User: The target is Cystatin-F from Dipodomys.

Target sequence: MWLAKVLLAFFCLASSTCGNLTPDFCSQVLNSDLKPEFPKLIRTNDAGVLKAARHSAQKFNNCTNDLFLFKEFRVSKALVQMQGLKYMLMLEVSRTTCKKNSSPPLDSCNFQTSPTLKWVLNCYSEVWDVPWLQSFEVPVLYCH

Starting binder sequence: NKEERKFLKALKKYLEEEIEYLKEIDDFFDEALKILKKALKGKYATDKKKLKKEIKKLKKKQKKYRKYYLEPVIKAYKEVKKLLKKQ

This is the structural model for those sequences.
């Protein structure tokens, strides 16, 4: 009896496949105020993650006054929430060889390799996909 | 009983893997908070108020995460270990 309760509660609490275990039991556990929806790990190479990382770099360029554009270098960890509408990213942005005032597309920009110009920043960002506006919003971006 | 012990060993292994996943999410919050705290020290902060609010918001989110997701699974793991030791 104890083991059955522990297993059922655990499968409903921890598994993304929980919805098919036992409808009555899972419904009781999910109606508990012990399990609010929470962000999940997502692969750093997911298409949505890569898009969110690009928008984070664009926000960085819009909010800073460097001579060169920065581009997303690597996403180290990512969480996703609300079925892909919200991303939480830990990423690195790095200075490119593209001058900001010429506004080239970031896809065409190579990273700086010169030790005097190379600069990599560690960033945390939150990115919202707003599909009804066909836009992404980056309300949180902080780098160091 | 052999069947129960075999089942408890399988459950123990499952919980260890789940705890590792949940700890990876907790580590995300620890590392994100490190980035935000370093950003708070790094400049004349025109946005210091906003950054302090984001740090508080993220700390609260991590605290809820630990309470609702991580701690219950750790408790279940400890109970399974106790049951295995009694046999």
């Amino acid at each position: 009896m104890w083991l059955a309760k522990v297993l059922l509660a655990f499968f409903c609490l921890a598994s993304s496949t929980c919805g098919n275990l036992t409808p009555d039991f899972c419904s009781q556990v999910l109606n508990s105020d012990l399990k609010p929806e929470f962000p999940k790990l997502i692969r750093t190479n997911d298409a949505g993650v890569l898009k969110a990382a690009r928008h984070s770099a664009q926000k960085f360029n819009n909010c800073t006054n460097d001579l060169f554009l920065f581009k997303e270098f690597r996403v180290s960890k990512a969480l996703v929430q609300m079925q892909g509408l919200k991303y939480m990213l830990m990423l690195e942005v790095s200075r490119t060889t593209c001058k900001k005032n010429s506004s080239p597309p970031l896809d065409s920009c190579n990273f700086q390799t010169s030790p005097t110009l190379k600069w990599v920043l560690n960033c945390y960002s939150e990115v919202w996909d707003v599909p009804w506006l066909q836009s992404f919003e980056v309300p949180v971006l902080y780098c160091h | 009983n052999k069947e129960e012990r075999k089942f408890l060993k399988a459950l123990k292994k499952y919980l260890e893997e789940e705890i590792e996943y949940l700890k990876e999410i907790d580590d995300f919050f620890d590392e994100a908070l490190k980035i935000l705290k370093k950003a708070l020290k790094g400049k004349y902060a025109t946005d210091k108020k906003k950054l302090k609010k984001e740090i508080k918001k993220l700390k609260k989110k991590q605290k809820k995460y630990r309470k609702y997701y991580l701690e219950p699974v750790i408790k279940a793991y400890k109970e399974v270990k106790k049951l295995l030791k009694k046999q």

Expert: All structures and binding outcomes here are computed, not measured.

User: The first trial is Phe29Leu/Leu58Phe. In the binder's first helix, Phe29 rests on target Phe38 and Met88; in its second, Leu58 grazes target Met88 and Tyr124. What happens?

Expert: Predicted binding is about unchanged, so the starting design remains the reference. Leu29 keeps only target Phe38, while Phe58 settles against target Tyr124. The loss and gain may cancel.

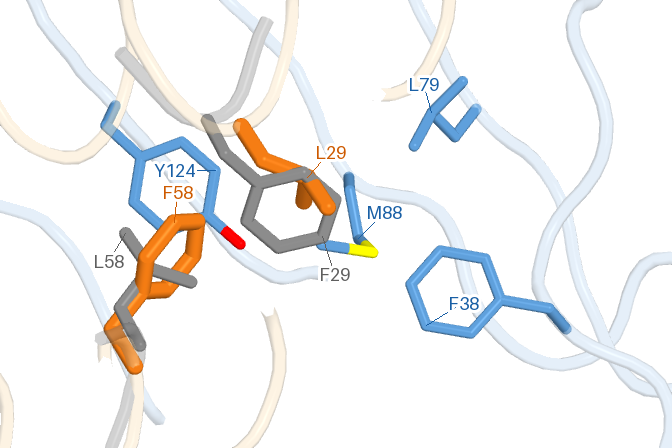
Phe29Leu/Leu58Phe by target Phe38, Met88 and Tyr124, with old side chains gray, new ones orange and target residues blue. Throughout, dashed lines are the polar contacts of just the one model drawn; the description keeps to bonds found in a majority of the models.

User: What about Tyr21Phe/Ile35Ala? Tyr21 lies against target Leu41 and hydrogen-bonds to its backbone. Ile35 contacts target Met90, Cys123, Tyr124 and His144.

Expert: This is predicted to bind worse and is dropped. Phe21 touches target Met1 and Leu41 but lacks the bonding hydroxyl, and little Ala35 hardly reaches the target. Either loss could matter.

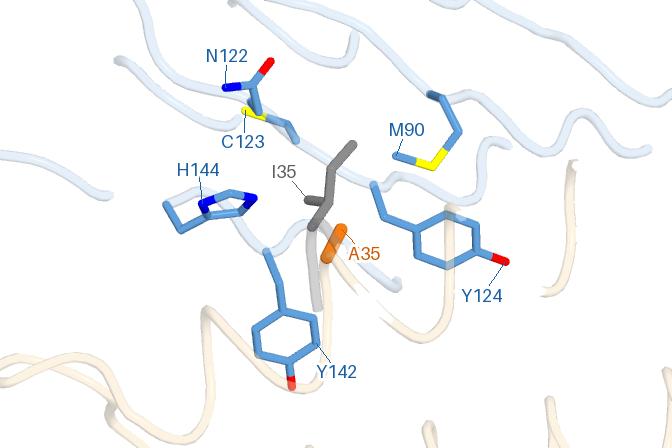
Ile35Ala near target Met90, Cys123, Tyr124 and His144.

User: And Phe29Tyr/Tyr68Gly? Phe29 sits on target Phe38 and Met88, and Tyr68, in the second helix, brushes target Lys35.

Expert: The pair is predicted to stabilize the complex and becomes the reference. Tyr29 meets target Pro39, and Gly68's backbone hydrogen-bonds to target Lys35. The binder shifts, bringing its Leu11 onto target Leu8. That repositioning may help, though neither substitution is isolated.

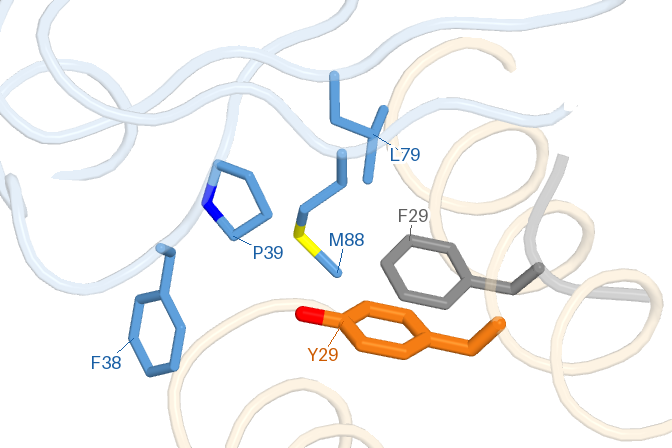
Phe29Tyr beside target Phe38, Pro39 and Met88.

User: Next is Tyr44Leu/Tyr69Leu/Leu83Met. Tyr44, in the connecting loop, touches target Trp119. Tyr69 contacts target Ser32, Lys35 and Phe38, hydrogen-bonding to the Ser32 backbone. Leu83 has no steady partner.

Expert: It comes out ahead in the prediction and is the new reference. Leu44 reaches target Trp119 and Leu121, Leu69 keeps target Ser32 and Phe38 without the hydrogen bond, and Met83 grazes target Phe11. Broader nonpolar contact from the loop may contribute, but the credit cannot be divided.

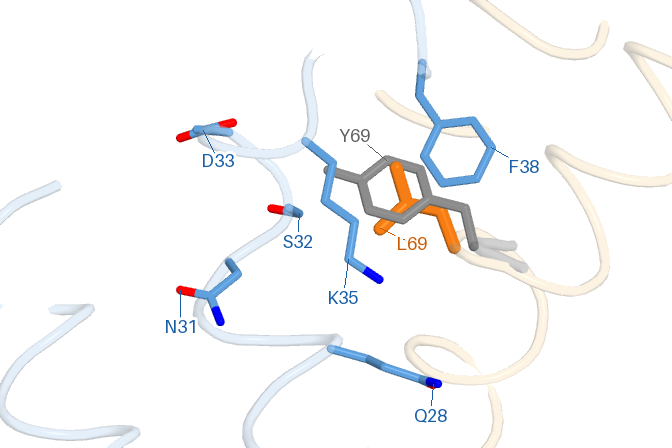
Tyr69Leu near target Ser32, Lys35 and Phe38.

User: How does Tyr14Ala/Thr46Lys fare? Tyr14 leans on target Ala4, while Thr46 in the loop has no lasting contact.

Expert: Predicted binding hardly moves, and the reference stays. Ala14 loses touch with the target and Lys46 only skims target Cys63, suggesting that the tyrosine's contact is dispensable.

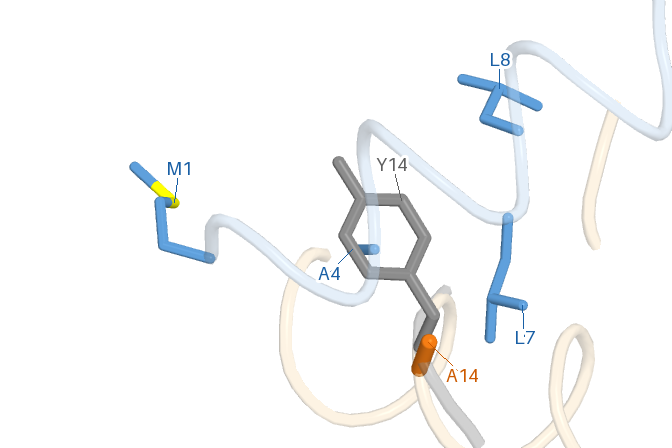
Tyr14Ala near target Ala4, Leu7 and Leu8.

User: What of Leu15Ser/Ala32Val/Lys50Phe? Leu15 brushes target Val29, Ala32 sits on target Tyr124, and Lys50 skims target Pro139 and Tyr142.

Expert: It comes out level in the prediction and is not kept. Ser15 remains marginal, Val32 adds target Met90, and Phe50 rests on target Tyr142. Binder Ile35 loses target Tyr124 and binder Lys61 its salt bridge to target Glu126, perhaps offsetting those gains.

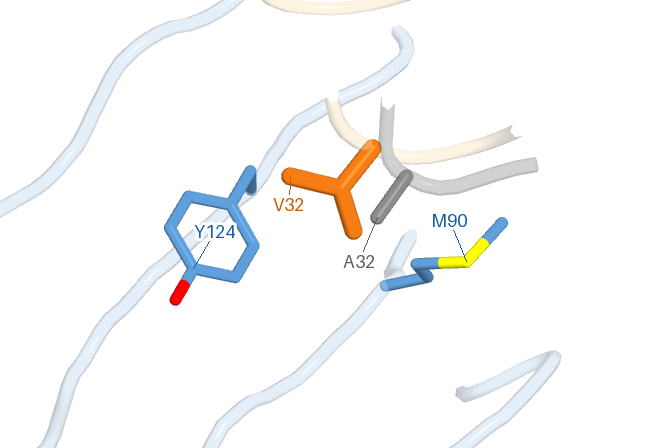
Ala32Val beside target Met90 and Tyr124.

User: Consider Tyr21Ile/Ala32Leu/Lys75Phe. Tyr21 holds target Leu41, Ala32 faces target Tyr124, and Lys75 has no steady partner.

Expert: The model makes this far less likely to bind, so it is discarded. Ile21 loses the hydrogen bond and most contact with target Leu41, and Phe75 finds no partner. Leu32 touches target Met90 and Tyr124, but binder Phe28 and Leu58 both lose that tyrosine. Leucine may be too bulky for this close approach, though it is not tested alone.

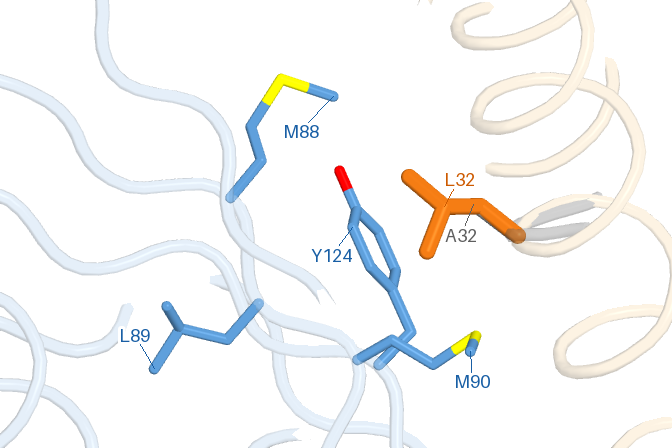
Ala32Leu near target Met88, Met90 and Tyr124.

User: And Phe7Trp/Val80Tyr? Phe7 lies on target Leu7 and Phe11, while Val80 makes no regular contact.

Expert: No real change in binding is predicted, and the reference stands. Trp7 adds target Phe10, and Tyr80 reaches target Phe11. This hydrophobic target helix seems to accept larger rings without rewarding them.

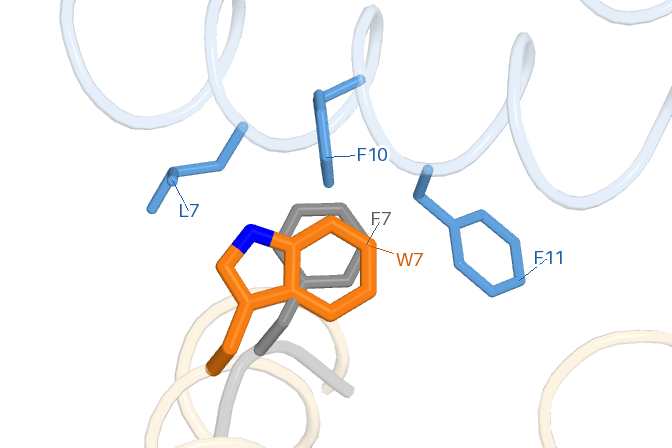
Phe7Trp beside target Leu7, Phe10 and Phe11.

User: What does Glu18Leu/Ile35Phe/Leu51Ile do? Glu18 grazes target Ser32, Ile35 contacts target Met90, Cys123 and Tyr124, and Leu51 meets target Tyr142.

Expert: It is predicted to bind more weakly and is set aside. Leu18 brushes target Val29, and Ile51 keeps target Tyr142. Phe35 spreads onto target Asn122, Tyr142, Cys143 and His144, but binder Glu31, Lys38 and Leu44 each lose a contact. The ring may gain surface at its neighbors' expense.

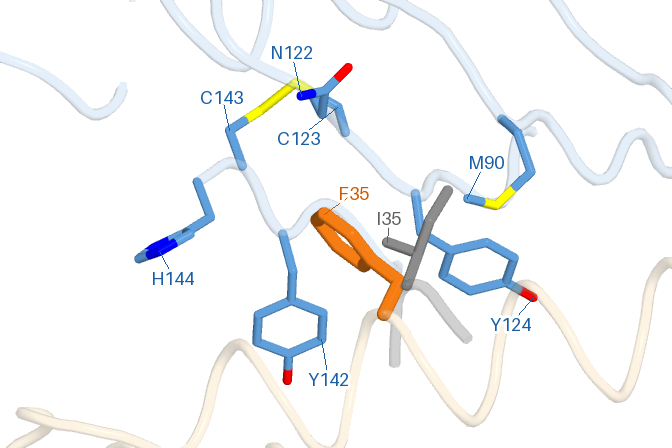
Ile35Phe among target Met90, Tyr124, Tyr142 and His144.

User: How about Glu31Leu/Lys75His? Glu31 rests against target Met90, and Lys75 is unengaged.

Expert: The prediction is essentially a tie, leaving the reference in place. Leu31 touches target Lys77 and Met90, while His75 stays free. Position 31 apparently has no need of its charge.

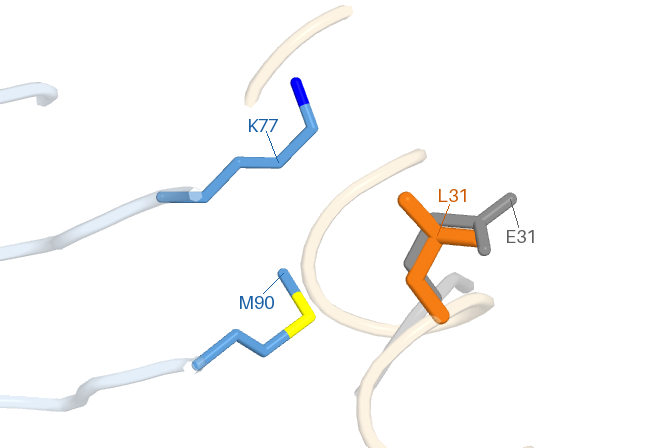
Glu31Leu beside target Lys77 and Met90.

User: Take Asp27Leu/Phe28Tyr/Tyr65Lys. Asp27 skims target Lys77. Phe28 nestles among target Lys77, Ala78, Leu79, Met88, Leu89, Met90 and Tyr124, and Tyr65 lies on target Phe38.

Expert: This is predicted to destabilize the complex greatly and is dropped. Leu27 stays peripheral. Tyr28 hydrogen-bonds to the target's Met88 backbone but loses target Leu89 and Tyr124, and Lys65 barely reaches target Phe38. Disturbing two aromatic contacts together could explain the size of the drop.

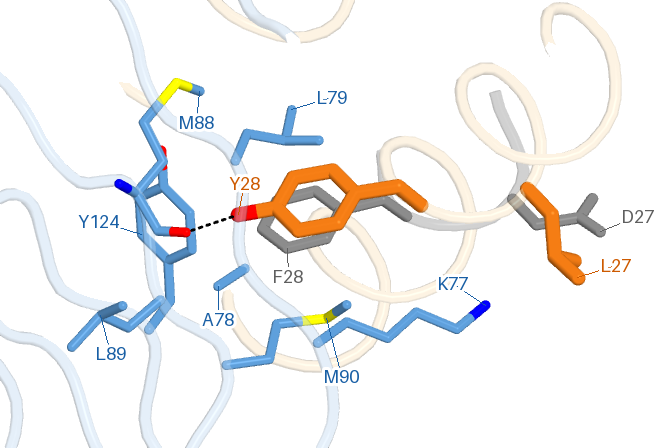
Phe28Tyr and Asp27Leu near target Lys77, Leu79, Met88 and Tyr124.

User: And Lys38Pro/Glu79Asp? Lys38, late in the first helix, touches target His144. Glu79 brushes target Asn20 and Leu21.

Expert: It comes out behind in the prediction and is not kept. Pro38 still meets target His144, and Asp79 loses contact. Proline lacks the backbone hydrogen that helices rely on, so distortion might explain why binder Leu44 leaves target Trp119 and binder Leu58 leaves target Tyr124.

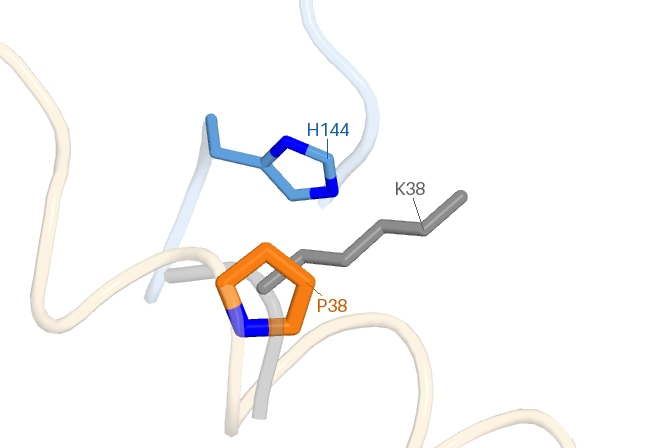
Lys38Pro beside target His144.

User: What about Ile25Val/Glu79Asp? Ile25 contacts target Pro39, Lys40, Leu41 and Leu79, and Glu79 has those same faint contacts.

Expert: Predicted binding holds steady, as does the reference. Val25 keeps both target leucines, which may be enough. Asp79 again has no partner, and its being tolerated here points to proline as the previous trial's problem.

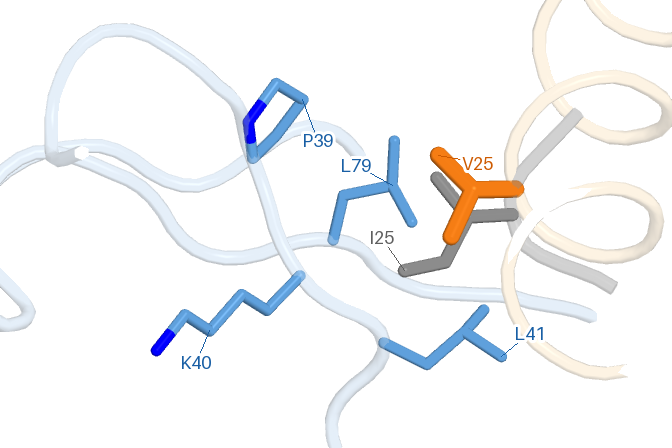
Ile25Val near target Pro39, Lys40, Leu41 and Leu79.

User: Then Tyr21Ile/Pro72Met? Tyr21 bonds to target Leu41, and Pro72, in the second helix, touches target Gln28.

Expert: By the model, it is about as likely to bind, so the reference remains. Ile21 only grazes target Leu41, while Met72 adds target Phe25. Unless methionine compensates, Tyr21's hydrogen bond is dispensable, which casts more suspicion on Ile35Ala and Ala32Leu in the earlier trials.

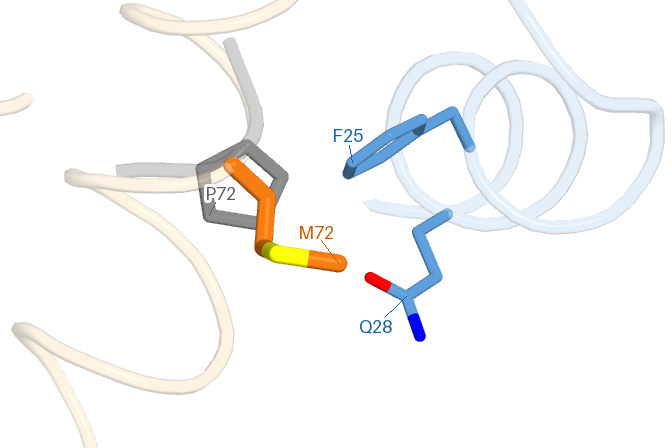
Pro72Met beside target Phe25 and Gln28.

User: How does Phe28Tyr/Ile35Ser/Ala76His do? Phe28 and Ile35 both contact target Met90 and Tyr124 on the strands, and Ala76 rests on target Phe25.

Expert: The model finds it less likely to bind, and it is dropped. Tyr28 hydrogen-bonds to the backbone of target Met88 and Leu89, Ser35 to target His144, and His76 to target Gln28. These bonds probably cannot repay the cost of burying polar groups and losing Ile35's hydrophobic contacts.

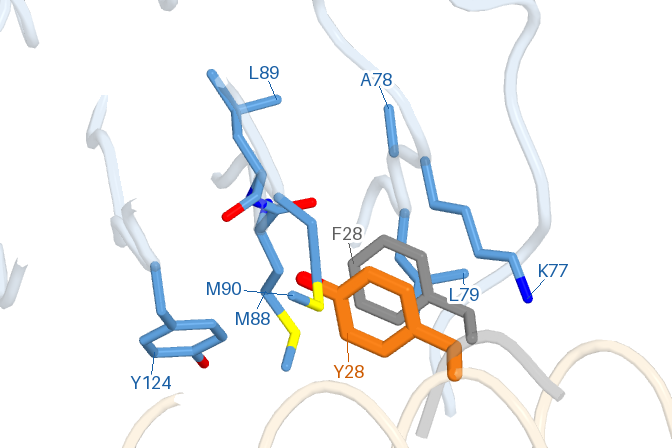
Phe28Tyr among target Leu79, Met88, Leu89 and Tyr124.

User: And Leu11Ala/Glu79Gln? Leu11 lies on target Leu8 and Phe11, while Glu79 skims target Asn20 and Leu21.

Expert: The prediction shows little difference, and the reference is retained. Ala11 barely reaches target Leu8, whereas Gln79 touches target Leu21 and hydrogen-bonds to the target's Asn20 backbone. The effects may cancel, or both may be minor.

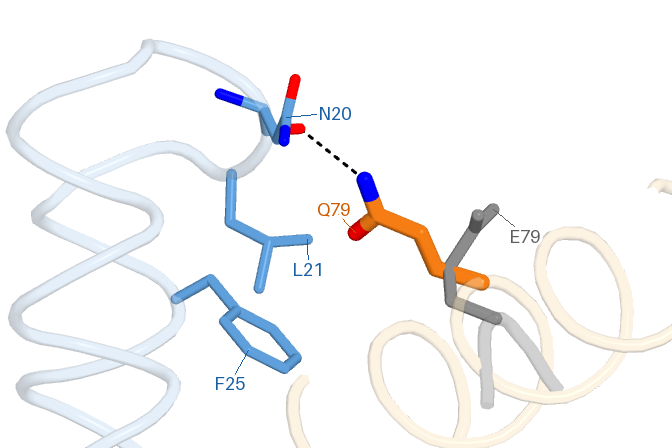
Glu79Gln near target Asn20, Leu21 and Phe25.

User: What happens with Ile25Leu/Pro72Leu/Lys75Ile? Ile25 spans target Pro39, Lys40, Leu41 and Leu79, Pro72 meets target Gln28, and Lys75 is free.

Expert: The design is predicted to bind worse and is discarded. Leu25 keeps only target Pro39 and Leu79, Leu72 moves to target Leu21 and Phe25, and Ile75 finds no partner. The binder shifts, and its Tyr21 leaves target Leu41. Position 25 may prefer the branching near the backbone that isoleucine and valine share, though Leu72 could also drive the shift.

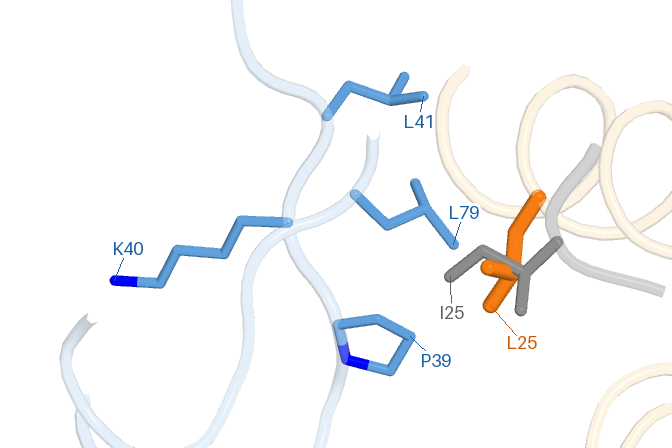
Ile25Leu near target Pro39, Lys40, Leu41 and Leu79.

User: What of Lys75Glu/Glu79Met/Gln87Leu? Only Glu79 touches the target, lightly, at Asn20 and Leu21.

Expert: Predicted binding is much the same, so the reference stays. Met79 settles on target Leu21, while Glu75 and the terminal Leu87 remain unengaged. These positions seem too peripheral to matter much.

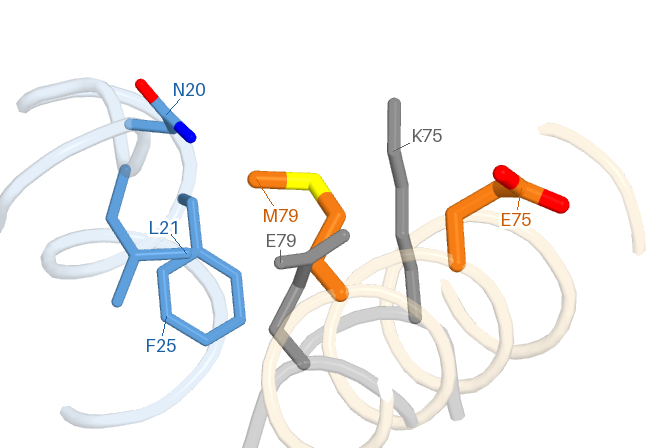
Glu79Met and Lys75Glu near target Asn20, Leu21 and Phe25.

User: And Leu11Phe/Phe28Tyr/Leu58Ile? Leu11 contacts target Leu8 and Phe11, Phe28 sits on the target's strands, and Leu58 meets target Tyr124.

Expert: This is predicted to destabilize the complex and is not kept. Phe11 retains only target Leu8, and Ile58 keeps target Tyr124. Tyr28 again bonds to the backbone of target Met88 and Leu89 but loses target Ala78. Every design with Tyr28 falls behind, suggesting that its hydroxyl fits poorly, although other substitutions always accompany it.

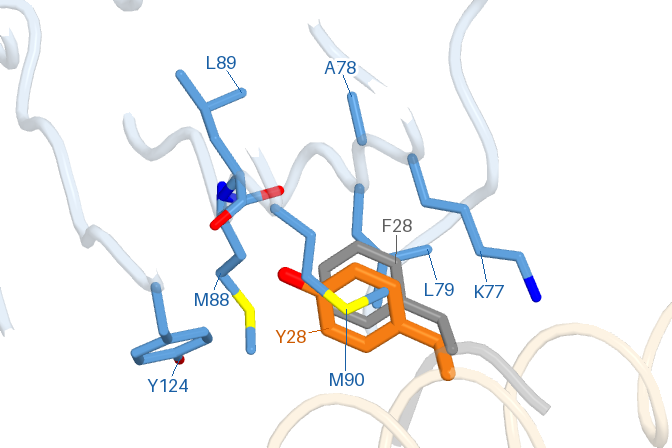
Phe28Tyr near target Ala78, Met88, Leu89 and Met90.

User: Which design is best overall?

Expert: The one carrying Phe29Tyr/Tyr68Gly and Tyr44Leu/Tyr69Leu/Leu83Met. It is predicted to bind far better than the starting design, with a confidently modelled interface.

Its sequence: NKEERKFLKALKKYLEEEIEYLKEIDDFYDEALKILKKALKGKLATDKKKLKKEIKKLKKKQKKYRKGLLEPVIKAYKEVKKMLKKQ

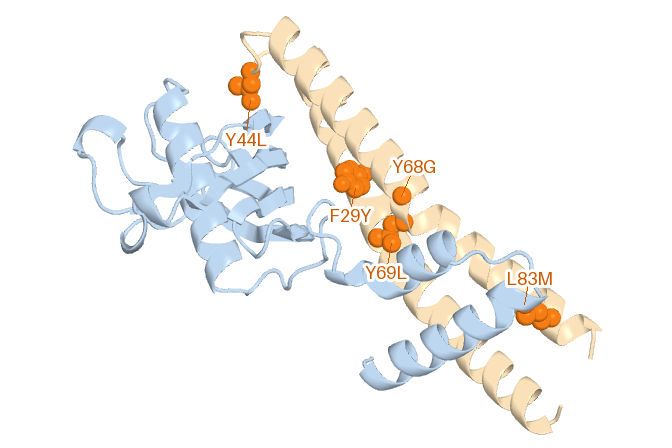
The whole final complex, with the target pale blue, the binder pale orange and side chains that differ from the start as orange spheres.

User: What does this target want from a binder?

Expert: The predictions favor a largely nonpolar helical face against the target's strands around Leu79, Met88, Met90 and Tyr124. On the binder, that means phenylalanine at 28, a small residue such as alanine or valine at 32, isoleucine at 35, and isoleucine or valine at 25. Binder Tyr29, Tyr65 and Leu69 cover the target's Phe38 and Pro39, with Gly68 alongside, and binder Leu44 reaches target Trp119 and Leu121. Binder positions 7, 11, 14, 31 and 79 appear tolerant.

The predictions disfavor designs with tyrosine at 28, leucine at 25 or 32, much smaller or larger residues at 35, proline at 38 or lysine at 65, though each is seen only in combination. Throughout, they favor preserving the central hydrophobic fit over adding hydrogen bonds or contacts at the edges.